# Fitting a minibinder to a Dyadobacter helix bundle

How do you grip a site that is part helix and part loop? On this four-helix bundle protein from Dyadobacter, greasy side chains sit among charged ones and exposed backbone, so a binder must cover the former while satisfying its polar neighbours.

Target: MRLEDLQIYQMAMKLGEDVWQIISEWSYWDKEAFGKQLIRAADSIAANLAEGFGRYHLKDSLNFCYYSRGSLKETISWLTKACNRNLLSKEKFEELTQLCNTLSIKLNNYIKTLRVPNFTVNK

Starting binder, 66 residues: SREDVENAARLYFRQAIQQGASFYLDDEASLQRAVAFAERQLREHGLPQASDEELRAAITRVHESI

Modelled complex:
């Protein structure tokens, strides 16, 4: 399986692009105050998944999945602030957070799959 | 147990992810390979066997969740 076939990666890439398009319309001040941090968090979701996918050791792959999950939570936090400060419409905020919530569920399932315990040999 | 069946299914997909192998369930042969792996995991570790229906369902659920 290739990285680009992974649903969580596809969704993370889409989220980054959607955030980029939103921020591109913001004033210079809003880009400086929030935009840079928001796009960094949003793009880090996919970037961490990609870095973990290339790792030889499973533990390293899992750590990057945890970093990706952290970036997803940070993205939600910035989107919430943007909406509260009228930089993002309520309708667009709900659209993006629904994508974030779906991504969170799938990322947790991916982590669970990587973390699955091996069965013990007969005792 | 239901957890053991789910874990056997997850072990199949973890192996495929780690090896860069295809894990699409696009035909019966693909599904049968996954079921055979999961069934073997349970048998080789002395765990209660699951029906073919239970194994197929778990494989499908795990695949769709990731």
């Amino acid at each position: 399986m290739r990285l680009e076939d992974l649903q969580i990666y596809q969704m993370a890439m889409k989220l980054g692009e959607d955030v980029w398009q939103i921020i591109s319309e913001w004033s210079y001040w809003d880009k400086e105050a929030f935009g840079k941090q928001l796009i960094r968090a949003a793009d880090s979701i996919a970037a961490n998944l990609a870095e973990g996918f290339g790792r030889y050791h499973l533990k390293d792959s899992l750590n990057f999945c945890y970093y990706s999950r952290g970036s997803l939570k940070e993205t939600i936090s910035w989107l919430t602030k943007a909406c509260n400060r009228n930089l993002l419409s309520k309708e667009k905020f709900e659209e993006l957070t629904q994508l974030c919530n779906t991504l969170s569920i799938k990322l947790n399932n991916y982590i669970k799959t990587l973390r699955v315990p091996n069965f013990t040999v007969n005792k | 147990s239901r957890e053991d069946v789910e874990n056997a299914a997850r072990l199949y997909f973890r192996q495929a992810i780690q090896q860069g192998a295809s894990f699409y369930l696009d035909d019966e042969a693909s599904l049968q390979r996954a079921v055979a792996f999961a069934e073997r995991q349970l048998r080789e570790h002395g765990l209660p066997q699951a029906s073919d229906e239970e194994l197929r369902a778990a494989i499908t659920r795990v695949h769709e969740s990731i």

Every structure here is computed, and every outcome comes from comparing modelled interfaces, with nothing measured. Each step makes one swap in the baseline, the best binder so far.

## Around target F119

Step 1 is L11A. Binder L11, in helix 1, packs on target V116 and F119. Is the binder predicted to hold on more or less avidly?

Result: less avidly, it seems. Alanine only grazes those residues, and binder D4 loses contact with F119. The small side chain probably leaves this hydrophobic patch underfilled.

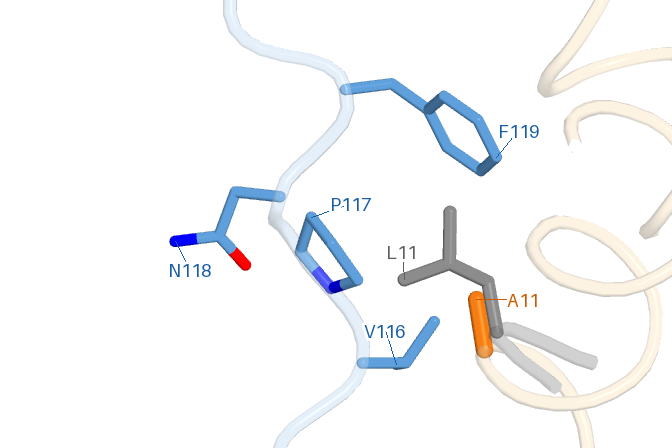
L11A beside target V116 and F119, with the old side chain gray, the new one orange and target residues blue. These views use one predicted model apiece and draw its polar contacts as dashes; the text counts only contacts that most of the models share.

Step 2 is G46V, at a loop glycine that brushes target N122. Should it strengthen or weaken predicted binding?

Result: weaken it greatly. The model cannot place this variant with confidence. Perhaps the loop needs a backbone shape that glycine allows and valine resists.

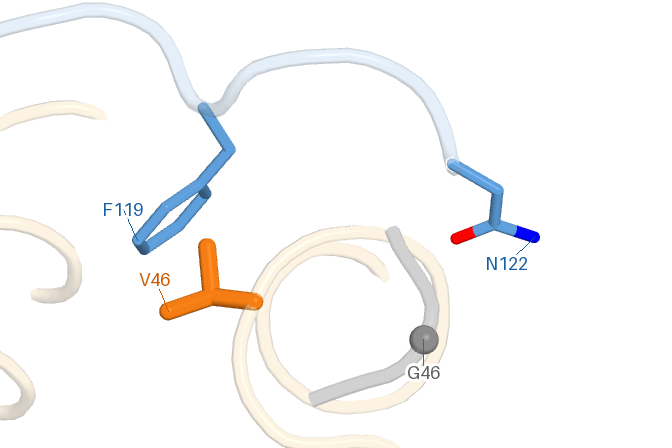
G46V laid onto the earlier pose, near target F119 and N122.

Step 3, L11I, returns to the leucine against target V116 and F119. What is the expected outcome?

Result: likely comparable to the baseline. Isoleucine keeps both contacts, as befits a similarly sized hydrocarbon. The baseline retains leucine.

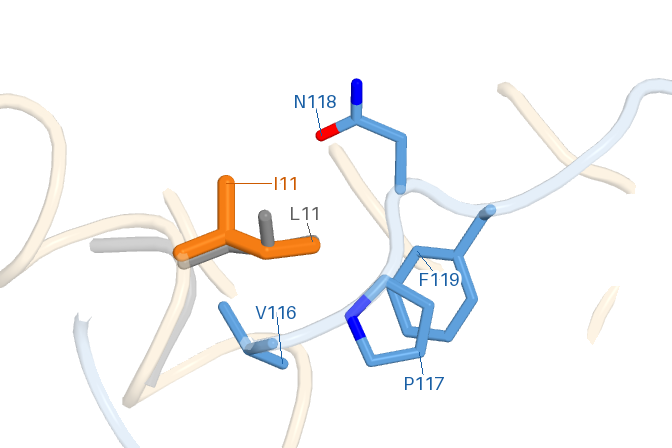
L11I beside target V116 and F119.

Step 4 is A8V, at a helix 1 alanine resting on target F119. Does it enhance predicted binding?

Result: no, it reduces it. Valine still touches F119, but binder Q41 no longer does, and binder G20 loses its backbone bond to target M1. Despite new packing elsewhere, the extra bulk may shift the fit.

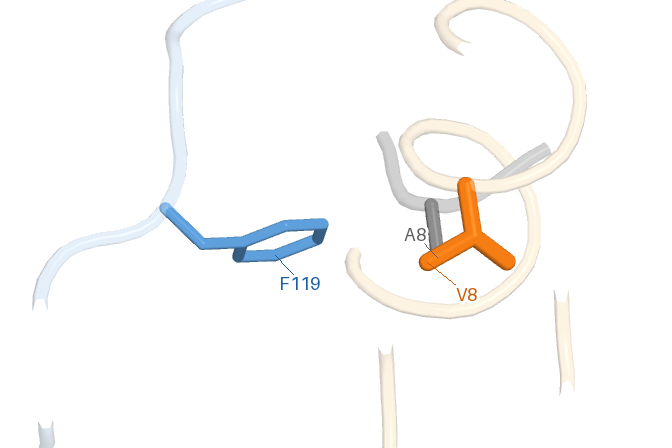
A8V beside target F119.

Step 5, L11Y, puts an aromatic ring where leucine meets target V116 and F119. Is that a predicted improvement?

Result: no, a regression. Tyrosine touches both, but binder D4 leaves F119 and binder R10 loses its hydrogen bond to target T113. The ring may be too large.

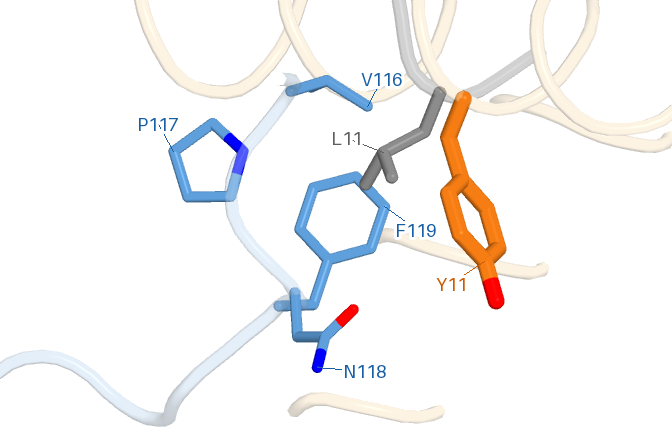
L11Y beside target V116 and F119.

Step 6 is Q41E, in helix 2, where glutamine packs on target F119. Does it raise, lower or preserve modelled binding?

Result: preserves it. Glutamate packs there too, suggesting that shape matters more than charge here. The starting design remains the baseline.

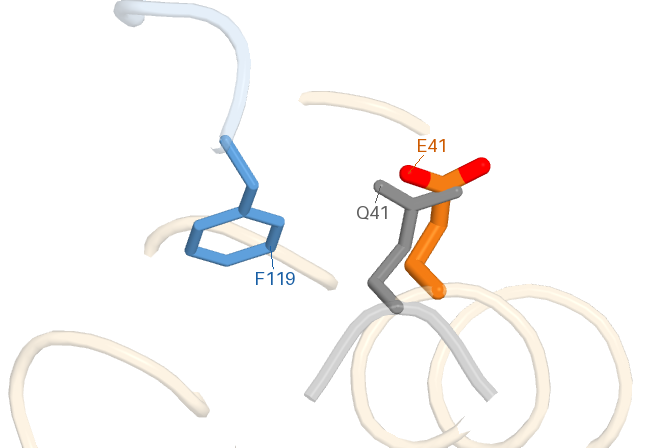
Q41E beside target F119.

## Near target M1, F53 and K106

Step 7 is G20K. This loop glycine forms a backbone hydrogen bond with target M1. Is the variant predicted to bind more or less avidly?

Result: more avidly, it seems, and G20K joins the baseline. Lysine keeps that bond, packs on target F53 and hydrogen-bonds to its backbone. The long chain and polar tip plausibly outweigh the bond that binder R14 loses to target L114.

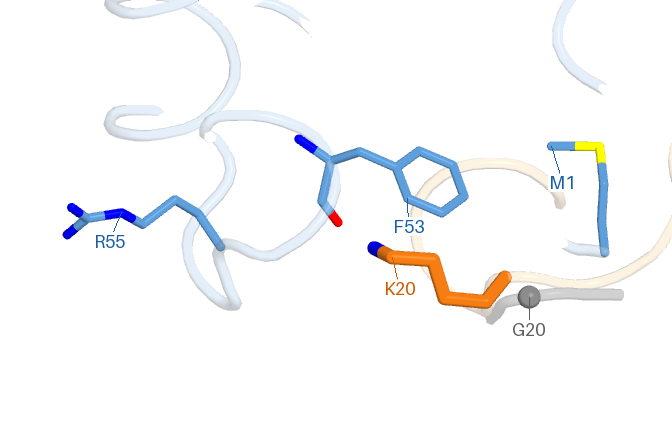
G20K beside target M1, F53 and R55.

Step 8 is E64D, in helix 3, where the binder's backbone hydrogen-bonds to target K106. Will the shorter acid strengthen or weaken predicted binding?

Result: strengthen it, so E64D is carried forward alongside G20K. Aspartate makes the same backbone bond, and the contacts do not explain the gain.

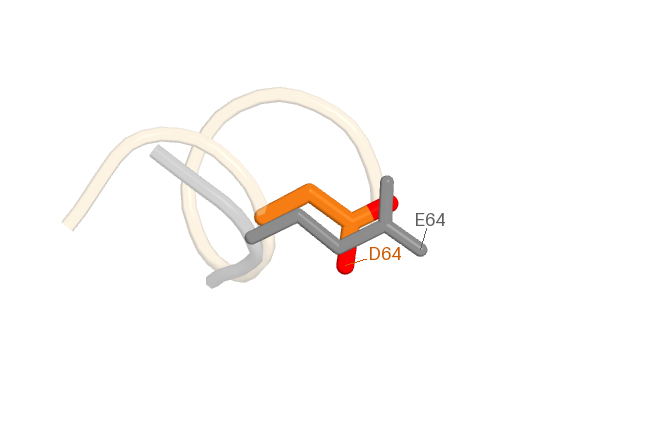
E64D, with no target residue close enough to be drawn.

## Hydrophobic contacts at the target's two ends

Step 9 is L42A, at a helix 2 leucine that only skims target F119. How is it expected to compare with the baseline?

Result: likely much impaired. Alanine makes no consistent target contact. Losing so light a touch hardly explains the drop, so leucine may support the binder's own fold.

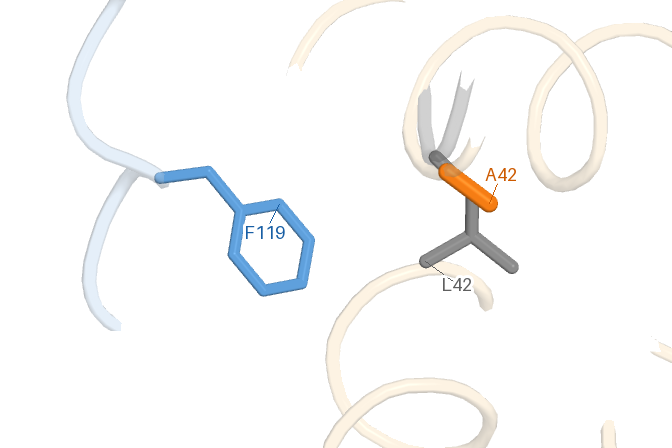
L42A near target F119.

Step 10, F23Y, adds a hydroxyl to a loop ring lying on target M1 and L6. Does it enhance modelled binding?

Result: no, it is essentially unaltered, and the baseline keeps phenylalanine. Tyrosine's ring covers the same residues, which seems sufficient even though binder Y24 loses a bond to the backbone of target Q7.

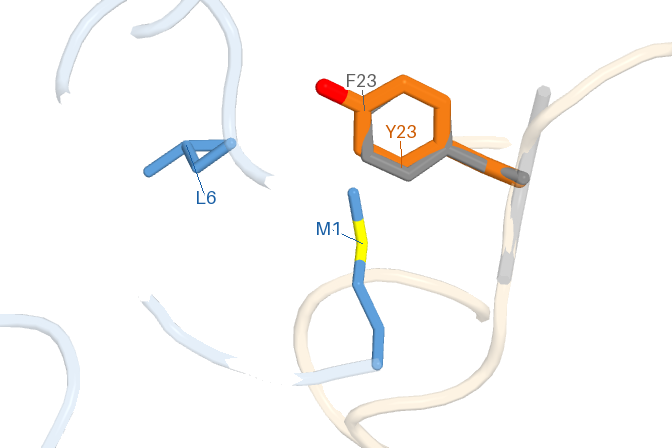
F23Y beside target M1 and L6.

Step 11, L42W, enlarges the leucine at the edge of target F119. Does the model see an improvement?

Result: no, a large regression. Tryptophan makes only glancing contact too. With both smaller and larger residues faring badly, this position probably needs a close fit within the binder.

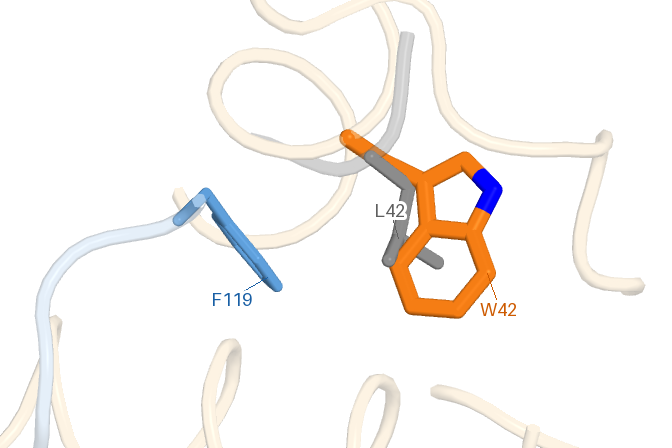
L42W near target F119.

Step 12, L11R, brings charge to the leucine's spot on target V116 and F119. Does it raise, lower or preserve predicted binding?

Result: lowers it. Arginine hydrogen-bonds to the backbone of target P117 and N118 but abandons F119, as do binder D4, N7 and A8. The new bonds apparently cannot replace that packing.

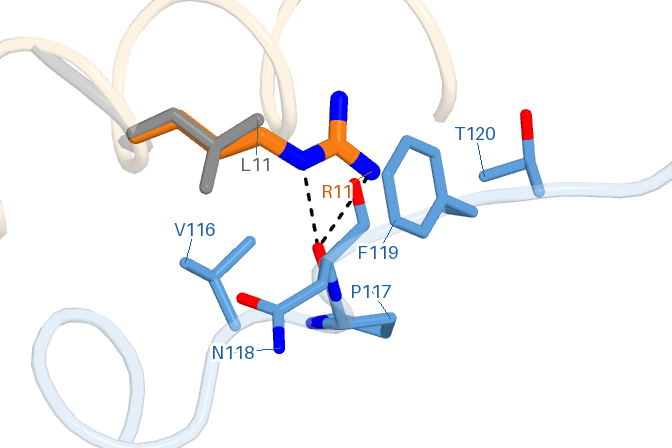
L11R beside target V116, P117, N118 and F119.

## The target's last helix and nearby loops

Step 13 is I66H. The binder's final residue packs on target N109 and Y110. Do we expect more or less avid binding?

Result: apparently neither, so the baseline stands. Histidine keeps that packing and adds hydrogen bonds to target T113 and the backbone of target I8. Binder K20 and F23 lose contacts with target M1, perhaps cancelling the gains.

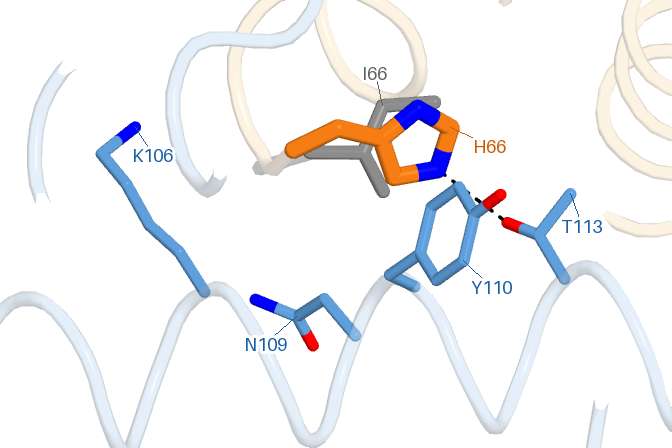
I66H beside target N109, Y110 and T113.

Step 14 is R10D, in helix 1. Arginine packs on target K112, T113 and V116 and hydrogen-bonds to T113 and the N109 backbone, though it shares K112's positive charge. Will reversing the charge strengthen or weaken predicted binding?

Result: weaken it. Aspartate retains only the T113 bond and V116 packing. Arginine's reach seems worth more than relief from the repulsion.

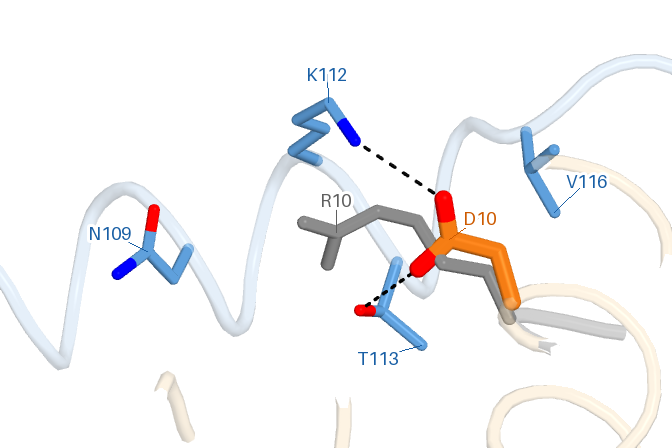
R10D beside target N109, K112, T113 and V116.

Step 15 is L47I, at a loop leucine against target F119. What outcome is expected?

Result: likely comparable, leaving the baseline unchanged. Isoleucine supplies similar hydrophobic packing, which appears enough, although binder R10 loses its bond to target N109.

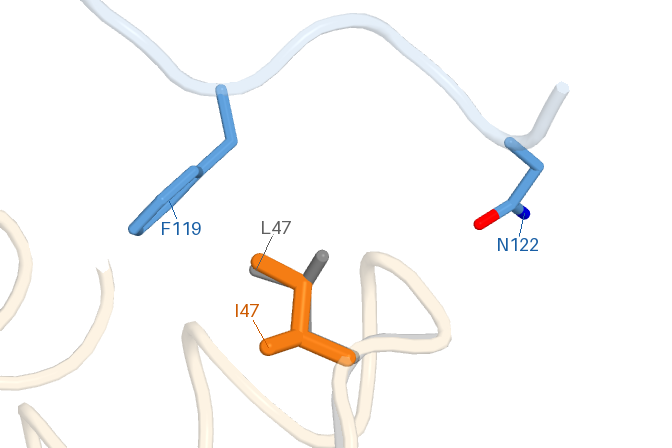
L47I near target F119 and N122.

Step 16 is A21G, at a loop alanine in faint contact with target M1. Does it enhance predicted binding?

Result: no, it reduces it sharply. Glycine gains a backbone bond to M1, but binder R10 loses its bonds to target N109 and T113. A looser loop may let the binder settle differently.

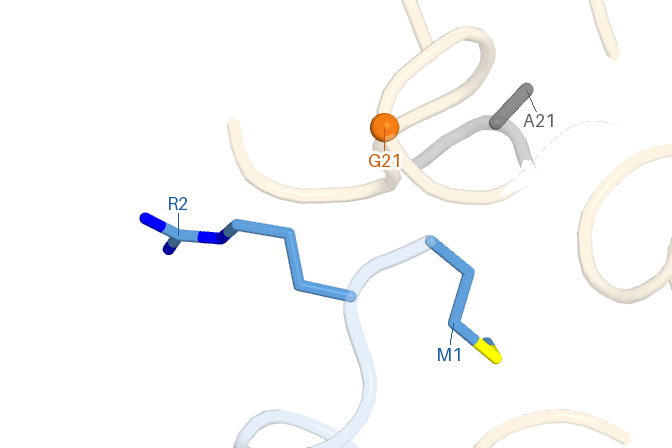
A21G near target M1 and R2, with the old binder laid onto the new pose.

Step 17, A8G, removes the methyl group resting on target F119. Is this an improvement in the model?

Result: no, a regression. Glycine scarcely reaches F119, and contacts around target M1 rearrange. Since valine also fares worse, alanine looks well sized for the gap, and it favors helices more than either.

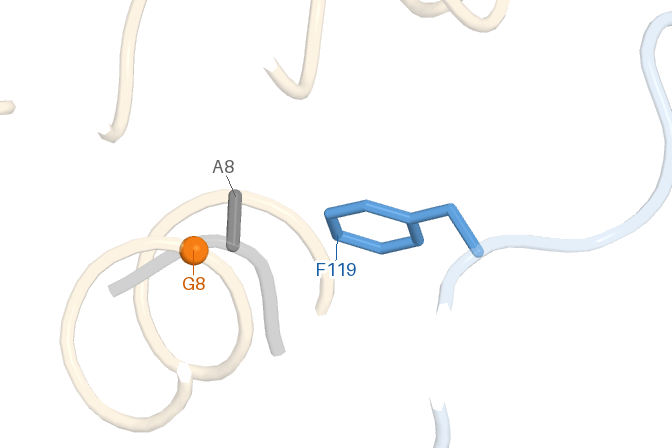
A8G near target F119.

Step 18, I66K, revisits the isoleucine on target N109 and Y110. Does it raise, lower or preserve expected binding?

Result: lowers it. Lysine packs on both and on target T113, but lacks histidine's hydrogen bonds, and binder R10 loses its own. Positive charge may be unwelcome near target K106.

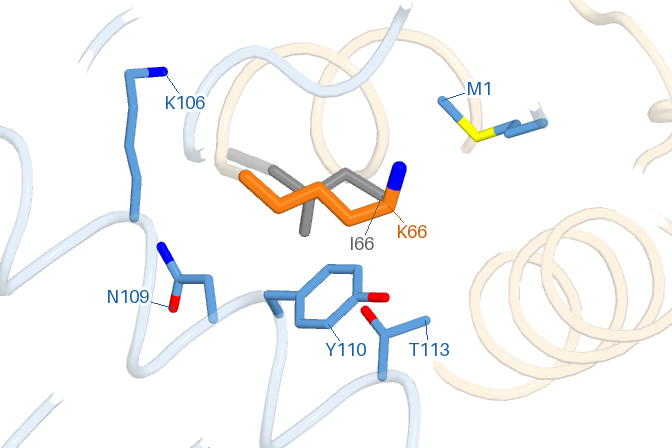
I66K beside target K106, N109, Y110 and T113.

Step 19 is I17A, in helix 1, where isoleucine packs on target Y110 and L114. Is the predicted binding more or less avid?

Result: less avid, it seems. Alanine loses L114 and only grazes target M1, F53 and Y110, while binder R10's hydrogen bonds disappear. This patch probably needs more hydrophobic bulk.

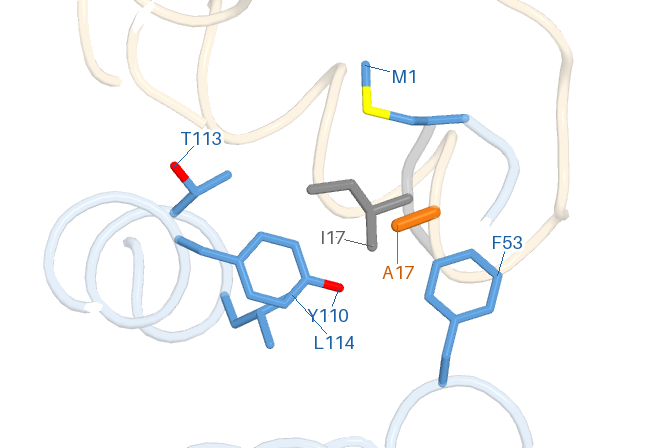
I17A beside target M1, F53, Y110 and L114.

## What this target wants

The best design carries G20K and E64D. Its modelled interface is confident, and it is predicted to bind far better than the start.

Final binder: SREDVENAARLYFRQAIQQKASFYLDDEASLQRAVAFAERQLREHGLPQASDEELRAAITRVHDSI

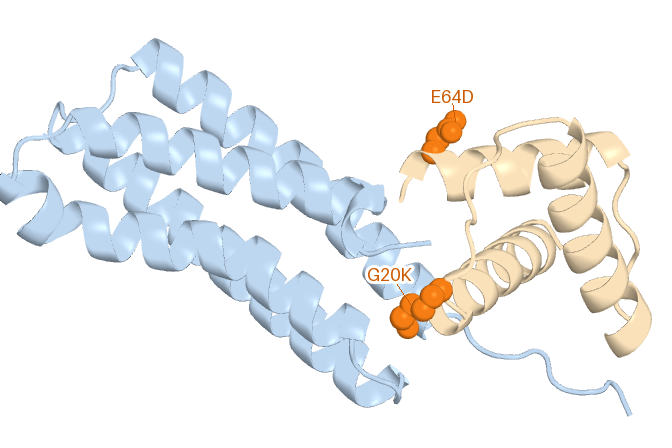
The final complex, with the target pale blue, the binder pale orange and the changed side chains as orange spheres.

The predictions favor a snug pocket for target F119, lined on the binder by alanine at 8 and leucine or isoleucine at 11 and 47, with glutamine or glutamate at 41. Along the target's last helix, they favor a long arginine at binder position 10, hydrophobic bulk at 17, aspartate at 64, and isoleucine or histidine at 66. Binder R14 also bonds to target V116 and N118, though no swap tests it. Lysine at binder position 20 reaches target F53, and an aromatic ring at 23 covers target M1 and L6.

On the binder, the predictions argue against resizing A8 or L11, shortening R10 or I17, and placing positive charge at 11 or 66. They also favor keeping A21, L42 and G46, which hardly touch the target yet give the largest predicted losses when swapped.